The target was a group-specific protein from Bacillaceae.

Target sequence (residues cited without a prefix): MTENRKVELIKKISEDIIRLSVKDKPGRAMSEHEKSIELLARAMCDFSVMYLSPQTDHDEILKGTLSKVKIAFNTIEQSKKHSIVIKRV

Starting antibody Fv (heavy chain H: and light chain L:, each numbered sequentially): VH: EVQLVESGGGLVQPGGSLRLSCAASGFKISYYGMHWVRQAPGKGLEWVASIYLVAYFIYYADSVKGRFTISADTSKNTAYLQMNSLRAEDTAVYYCARMELPVPGDEPEDYWGQGTLVTVSS VL: DIQMTQSPSSLSASVGDRVTITCRASQSISYGLAWYQQKPGKAPKLLIYSASSLQSGVPSRFSGSRSGTDFTLTISSLQPEDFATYYCQQNFKFTVTFGEGTKVEIK

Backbone model:
Amino acid sequence: MTENRKVELIKKISEDIIRLSVKDKPGRAMSEHEKSIELLARAMCDFSVMYLSPQTDHDEILKGTLSKVKIAFNTIEQSKKHSIVIKRV
Amino acid sequence: EVQLVESGGGLVQPGGSLRLSCAASGFKISYYGMHWVRQAPGKGLEWVASIYLVAYFIYYADSVKGRFTISADTSKNTAYLQMNSLRAEDTAVYYCARMELPVPGDEPEDYWGQGTLVTVSS
Amino acid sequence: DIQMTQSPSSLSASVGDRVTITCRASQSISYGLAWYQQKPGKAPKLLIYSASSLQSGVPSRFSGSRSGTDFTLTISSLQPEDFATYYCQQNFKFTVTFGEGTKVEIK
Repeated sequence: MTENRKVELIKKISEDIIRLSVKDKPGRAMSEHEKSIELLARAMCDFSVMYLSPQTDHDEILKGTLSKVKIAFNTIEQSKKHSIVIKRV
Repeated sequence: EVQLVESGGGLVQPGGSLRLSCAASGFKISYYGMHWVRQAPGKGLEWVASIYLVAYFIYYADSVKGRFTISADTSKNTAYLQMNSLRAEDTAVYYCARMELPVPGDEPEDYWGQGTLVTVSS
Repeated sequence: DIQMTQSPSSLSASVGDRVTITCRASQSISYGLAWYQQKPGKAPKLLIYSASSLQSGVPSRFSGSRSGTDFTLTISSLQPEDFATYYCQQNFKFTVTFGEGTKVEIK
């Protein structure tokens, strides 16, 4: 299996994870954990696109990727009931 | 240069509707949290609504839930606030802002418009 | 809802004074607190992010600190341009909350 074929498979699996995360389920709200999984899977799709298409504007895609990872972090952090302090440098 | 320009404010009767616009330039709203914050005359700041387009997250203050709708049109790089069933207490200057929640090791970029006045009066 | 209790509501001070403004969060917000300055007729300006980090371009006389759910903005030596209203903001949760504001007036 070539590198490109492996990355194409990573992209397809990540897309399937997104679909599984956003399916409507009656009587069930999407958990903060599920929201974070969706965001990180979308970020994985972004990296896959950048790898498979080196001619794309990587800086532009990375703006969106960074935003998804930041929001996933904020979602996980605010869901914690214990004081977990991530020190700034 | 990043700019946010609010428009659509004015005088409206109680029970009326108004749509505010926030035209953004110098960045794509697709990548950032867009917010509406209001300030009644002589009063403090009150957060109203937020939209995060990368995740389709939308949040409202309890005081406006069911009456206000935040939305965006990425082709016009513009965020909107649809205000229905307006009350006298909705009278305020409405600011559009780009704000970020904190992440370790990151300095946020923070931008505000100049505001648009909404007056709800009979 | 996270409530931010800001005090004092107003204060009078002279140029050169040390000014301290406090906010208390109704629950843990980690370092998700910002301080804003607002002058009449202007939009708010970010001064401090993540409780204690100084925004680029903000004078070093401004500082922020955290002790548990208690947060402090300090102006070490008040300048004429610092007469304004100051707001804390919790931005730990997506549902953002502002404090009531502190008006700093010339004595």

All structures and changes in binding were computed, and none was measured.

In round 1, bearing H:Tyr52→Leu + H:Val54→Ile + H:Asp106→Arg + L:Ser52→Asp, the binder was predicted to bind far less strongly than the starting design. H:Tyr52 had rested on Ile71, H:Val54 on Ser67 and Lys68, and L:Ser52 had only grazed Arg88. The variant could not be placed reliably, but swapping H:Asp106, a salt-bridge partner of Lys70, for a positive residue plausibly turned attraction into repulsion.

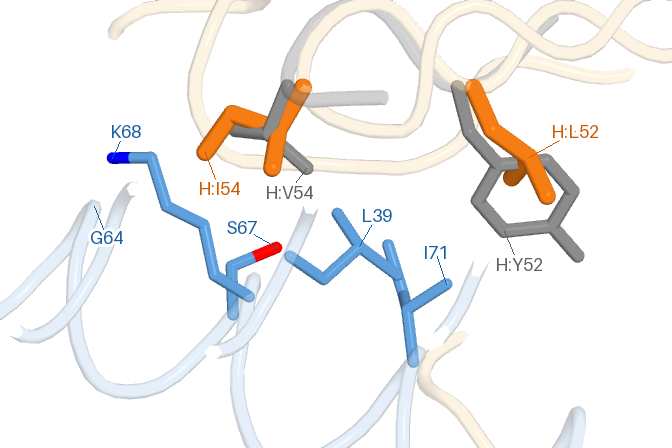
H:Val54→Ile and H:Tyr52→Leu laid onto the earlier pose near Ser67, Lys68 and Ile71, with old side chains gray, new ones orange and target residues blue. The close-ups each come from a single predicted structure, whose polar contacts are dashed; the text follows the consensus of the predictions, so the two can differ.

With H:Pro102→Lys + H:Val103→Gly + H:Pro104→Asp + L:Ser50→Val, round 2 ranked far below the current lead in predicted binding. The backbones of H:Pro102 and L:Ser50 had hydrogen-bonded to Asn74 and Arg88 respectively, while H:Val103 lay against Lys70 and H:Pro104 against Phe73 and Ile86. No dependable pose emerged. Losing both prolines and gaining a glycine may have left CDR-H3 too flexible.

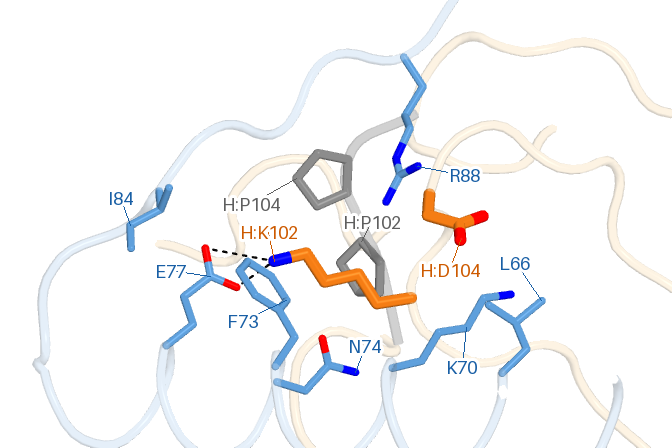
H:Pro102→Lys and H:Pro104→Asp near Lys70, Phe73 and Asn74.

When L:Ser30→Asn + L:Lys93→Tyr was applied in round 3, modelled binding strengthened, and the variant became the current lead. L:Ser30 had brushed Glu77 and Ile84, whereas asparagine brushed only Glu77. Tyrosine, like lysine, leaned on Gln78. Its ring may offer that amide a broader surface, though such similar contacts did not clearly explain the gain.

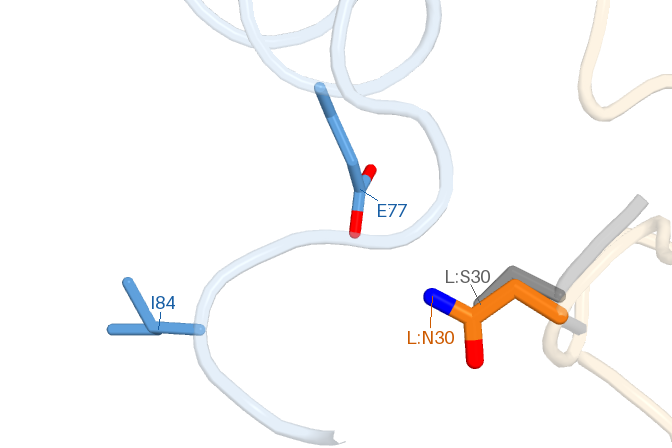
L:Ser30→Asn near Glu77 and Ile84.

In round 4, H:Val54→Glu + H:Glu100→Trp + H:Pro102→Thr + H:Pro104→Ile sharply decreased predicted affinity. H:Glu54 formed a salt bridge with Lys68, but H:Trp100 merely lay against Lys70, which glutamate had paired with by charge. H:Thr102 lost the backbone hydrogen bond to Asn74, while H:Ile104 still met Phe73. The binder shifted, breaking the backbone bonds from L:Phe92 and L:Phe94 to Gln78. The new charge pair apparently could not offset these losses.

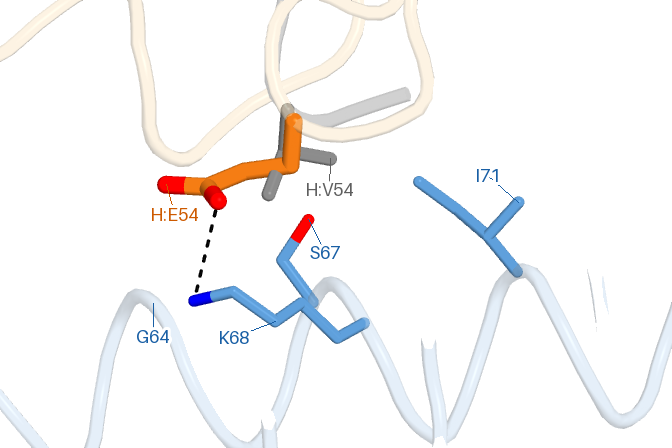
H:Val54→Glu near Ser67, Lys68 and Ile71.

Introducing H:Tyr52→Asn + L:Phe92→Ile in round 5 was expected to weaken binding greatly. H:Asn52 hardly reached Ile71, which tyrosine had covered. L:Ile92 still touched Gln78, but lost phenylalanine's backbone bond to it and the contact with Glu77. Nearby, H:Ala55 left Leu39 and H:Phe57 left Ile71. The smaller side chains probably could not span the helical surface as the rings had.

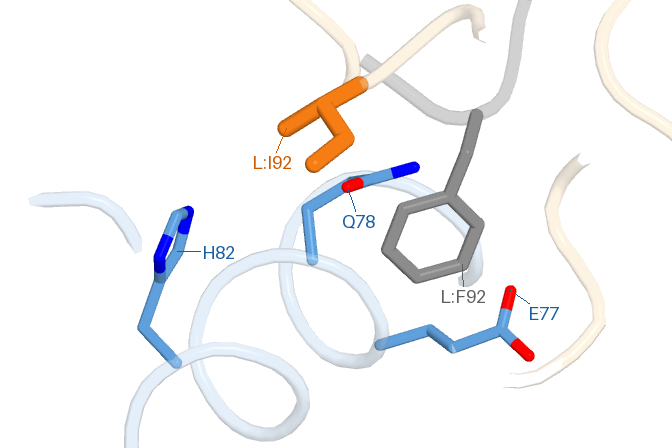
L:Phe92→Ile near Glu77 and Gln78.

In round 6, H:Val54→Ile + H:Glu100→Asp + H:Leu101→Thr + L:Phe92→Trp produced looser predicted binding than the current lead. H:Ile54 met Lys68 and Ile71, and H:Thr101 added a hydrogen bond to leucine's contact with Asn74. However, H:Asp100 lost the Lys70 salt bridge, probably because it was too short, so the right charge alone seemed insufficient. The bulkier L:Trp92 kept Glu77 but gave up Gln78.

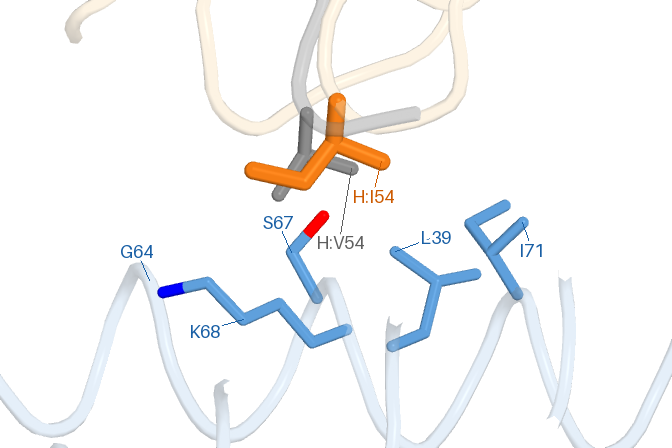
H:Val54→Ile near Ser67, Lys68 and Ile71.

Bearing H:Val54→Ile + H:Tyr56→Arg + H:Phe57→Leu + H:Glu107→Arg, the round 7 binder was predicted to bind more strongly and became the current lead. In CDR-H2, H:Ile54 extended valine's footprint on Ser67 and Lys68 to Gly64, where the lack of a side chain leaves room. H:Arg56 formed a salt bridge with Glu38, despite the like charge of nearby Arg42, whereas tyrosine had made no lasting contact. H:Leu57 kept Lys35 but released Ile71, which H:Ala55 picked up. Neither residue at H:107 engaged the target steadily. The salt bridge and wider packing may both have helped, but neither was tested alone.

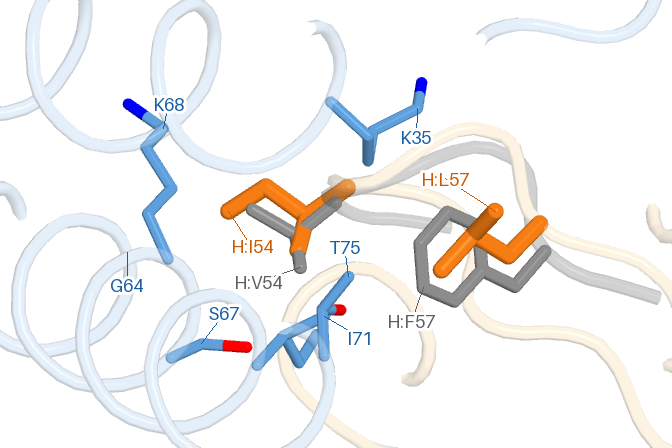
H:Val54→Ile and H:Phe57→Leu near Lys35, Gly64, Ser67, Lys68 and Ile71.

With H:Pro102→Met + L:Thr95→Pro, round 8 ranked far below the current lead in modelled binding. Methionine lost the backbone bond to Asn74, and L:95 had no stable contact before or after. The binder moved, separating L:Phe92 from Gln78 and L:Phe94 from Ile71, and breaking a hydrogen bond that L:Asn30 made to Glu77 in the current lead. Removing one proline and adding another may have reshaped both CDR3 loops.

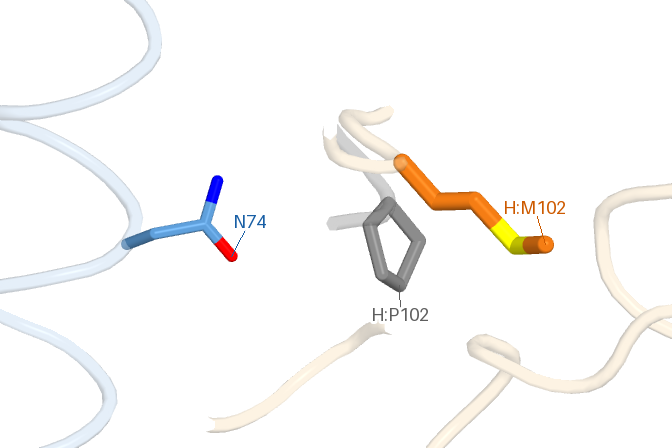
H:Pro102→Met near Asn74.

When H:Leu101→Met + L:Phe94→Tyr was applied in round 9, predicted binding weakened. Methionine sat on Asn74 as leucine had. The tyrosine hydrogen-bonded to Thr75 and the backbone of Ile71, but lost phenylalanine's packing against Ile71 and Asn74 and its backbone bond to Gln78. Accommodating the hydroxyl may have pulled the ring from a better seat.

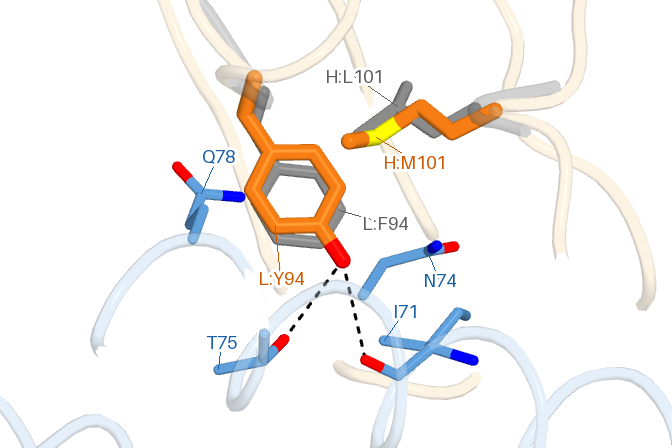
L:Phe94→Tyr and H:Leu101→Met near Ile71, Asn74, Thr75 and Gln78.

In round 10, H:Pro102→Met + L:Phe94→Tyr decreased computed affinity. H:Met102 only skimmed Phe73 and Asn74, without proline's backbone bond. L:Tyr94 made the same hydrogen bonds as before but now packed against Gln78 alone. Its recurrence in a weaker design suggested that added polar bonds repaid lost packing poorly here.

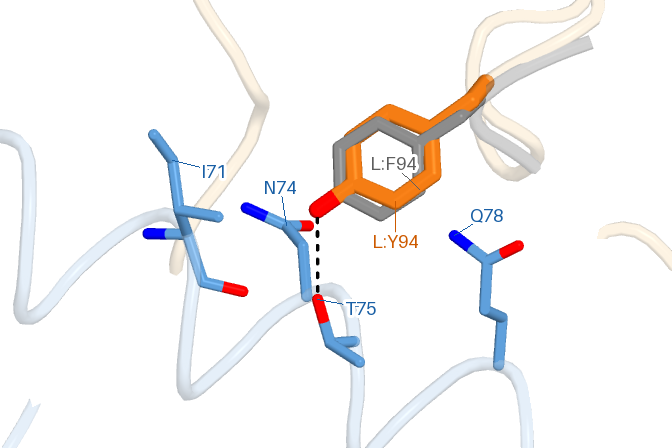
L:Phe94→Tyr near Ile71, Asn74, Thr75 and Gln78.

Introducing L:Tyr93→Ser + L:Phe94→Gln in round 11 was expected to weaken binding markedly. Serine scarcely reached Gln78, and glutamine made only glancing contact with Glu32, Thr75 and Gln78. H:Pro102 also lost its bond to Asn74. Removing the neighbouring rings probably stripped CDR-L3 of much of its packing surface.

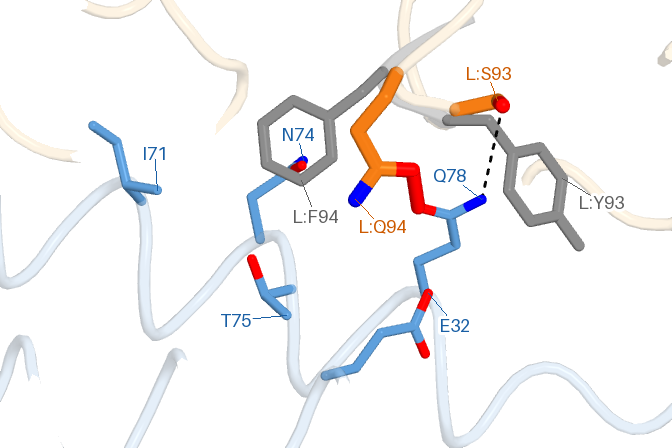
L:Phe94→Gln and L:Tyr93→Ser near Glu32, Ile71, Thr75 and Gln78.

In round 12, H:Ile54→Leu + H:Ala55→Ile + H:Leu57→Phe + L:Phe92→Tyr produced much looser predicted binding than the current lead. H:Leu54 retained only Lys68, and H:Phe57 stayed on Lys35. H:Ile55 met Glu38 and Leu39 but lost Ile71 and alanine's backbone bond to Lys35. L:Tyr92 gained Lys81 and a hydrogen bond to the backbone of Glu77. Yet the binder shifted and the salt bridge from H:Arg56 to Glu38 broke, suggesting that the added bulk crowded CDR-H2.

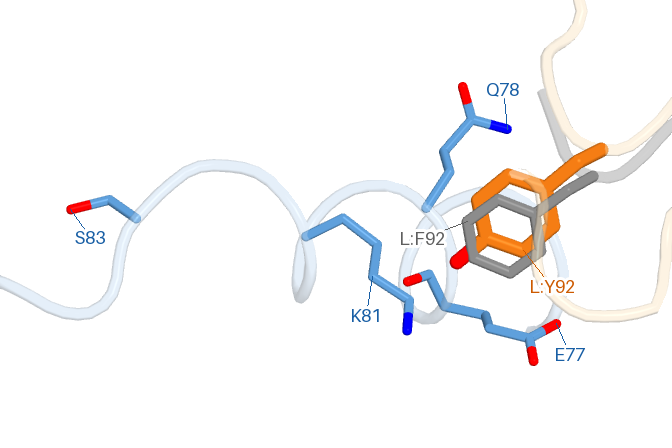
L:Phe92→Tyr near Glu77, Gln78 and Lys81.

Bearing H:Ile54→Val + L:Phe94→Ser, the round 13 binder was predicted to bind far less strongly. Valine kept Lys68 but not Gly64 or Ser67. Serine hydrogen-bonded to Gln78 without replacing any of the ring's packing, and L:Tyr93 slipped off Gln78. Since valine had served in earlier leads, the missing ring was the likelier cause.

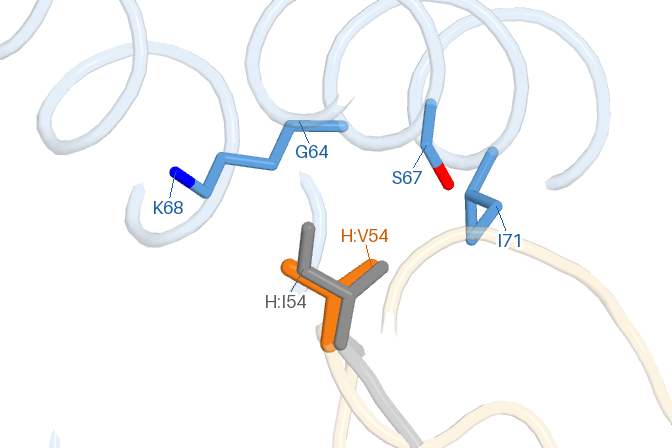
H:Ile54→Val near Gly64, Ser67 and Lys68.

With H:Ile54→Val + L:Phe94→Glu, round 14 ranked far below the current lead in predicted binding. The pose was too uncertain to assign contacts. Valine shortened the side chain over Gly64, while glutamate probably suited the uncharged patch of Ile71, Asn74, Thr75 and Gln78 poorly.

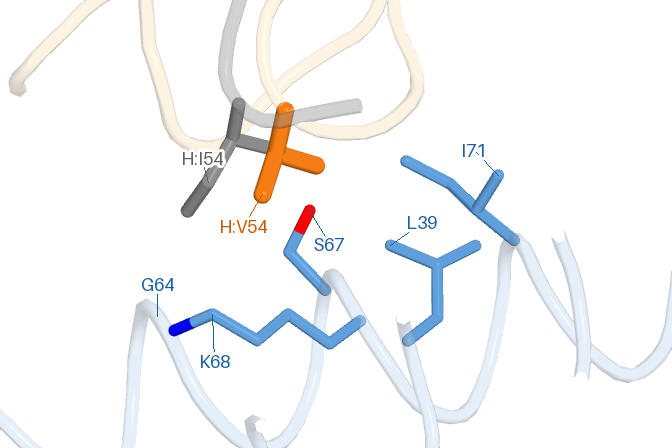
H:Ile54→Val near Gly64, Ser67, Lys68 and Ile71.

When H:Tyr31→Ser + H:Gly105→Ile was applied in round 15, modelled binding weakened greatly. H:Tyr31 had covered Glu60, Lys63 and Gly64, hydrogen-bonding to Glu60 and, through its backbone, to Ser67. H:Gly105 had just skirted Arg88 and Val89. Without a trustworthy pose the cause remained open, but serine could hardly fill the ring's place, and isoleucine may have strained CDR-H3.

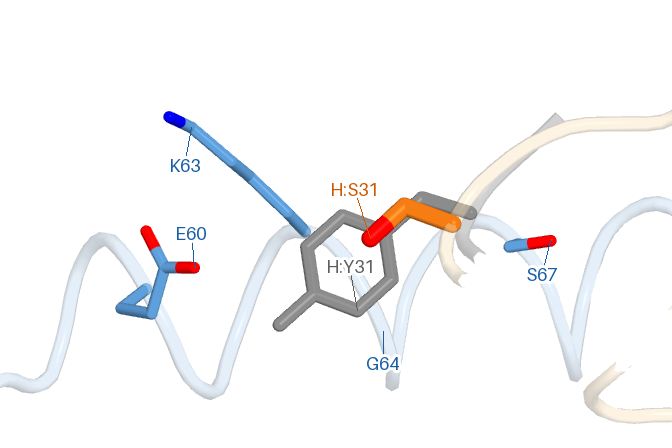
H:Tyr31→Ser laid onto the earlier pose near Glu60, Lys63, Gly64 and Ser67.

The best design was that of round 7, which also carried the round 3 mutations. It was predicted to bind better than the start, with moderate confidence in its interface.

Final sequence: VH: EVQLVESGGGLVQPGGSLRLSCAASGFKISYYGMHWVRQAPGKGLEWVASIYLIARLIYYADSVKGRFTISADTSKNTAYLQMNSLRAEDTAVYYCARMELPVPGDRPEDYWGQGTLVTVSS VL: DIQMTQSPSSLSASVGDRVTITCRASQSINYGLAWYQQKPGKAPKLLIYSASSLQSGVPSRFSGSRSGTDFTLTISSLQPEDFATYYCQQNFYFTVTFGEGTKVEIK

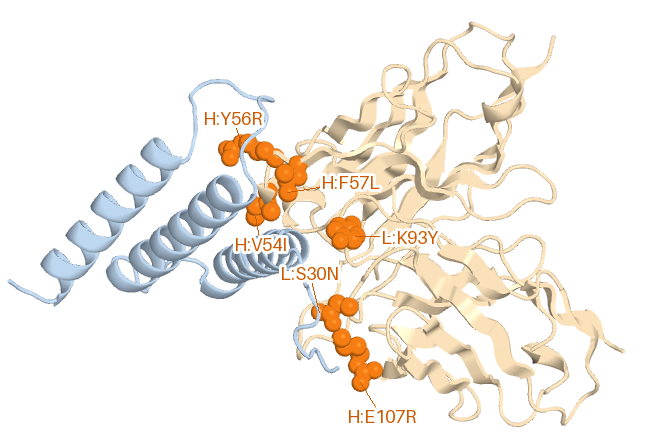
The whole final complex, with the target pale blue, the binder pale orange and side chains that differ from the start as orange spheres.

Overall, the predictions favored broad packing along the target's helices, although no mutation was tested singly. Rings suited H:31 over Glu60 to Gly64, H:52 on Ile71, and L:92 and L:93 on Gln78. Phenylalanine at L:94, spanning Ile71 to Gln78, was preferred to every replacement tried. CDR-H2 fared best with isoleucine at H:54, a small H:Ala55 and leucine at H:57. Charges were best matched, with H:Glu100 and H:Asp106 at Lys70, H:Arg56 at Glu38 and H:Lys28 at Glu60, while H:Pro102 appeared to position the backbone for Asn74. The changes to avoid were trading rings for small or polar residues, shortening or reversing the acids at Lys70, removing CDR-H3 prolines and adding bulk at H:55.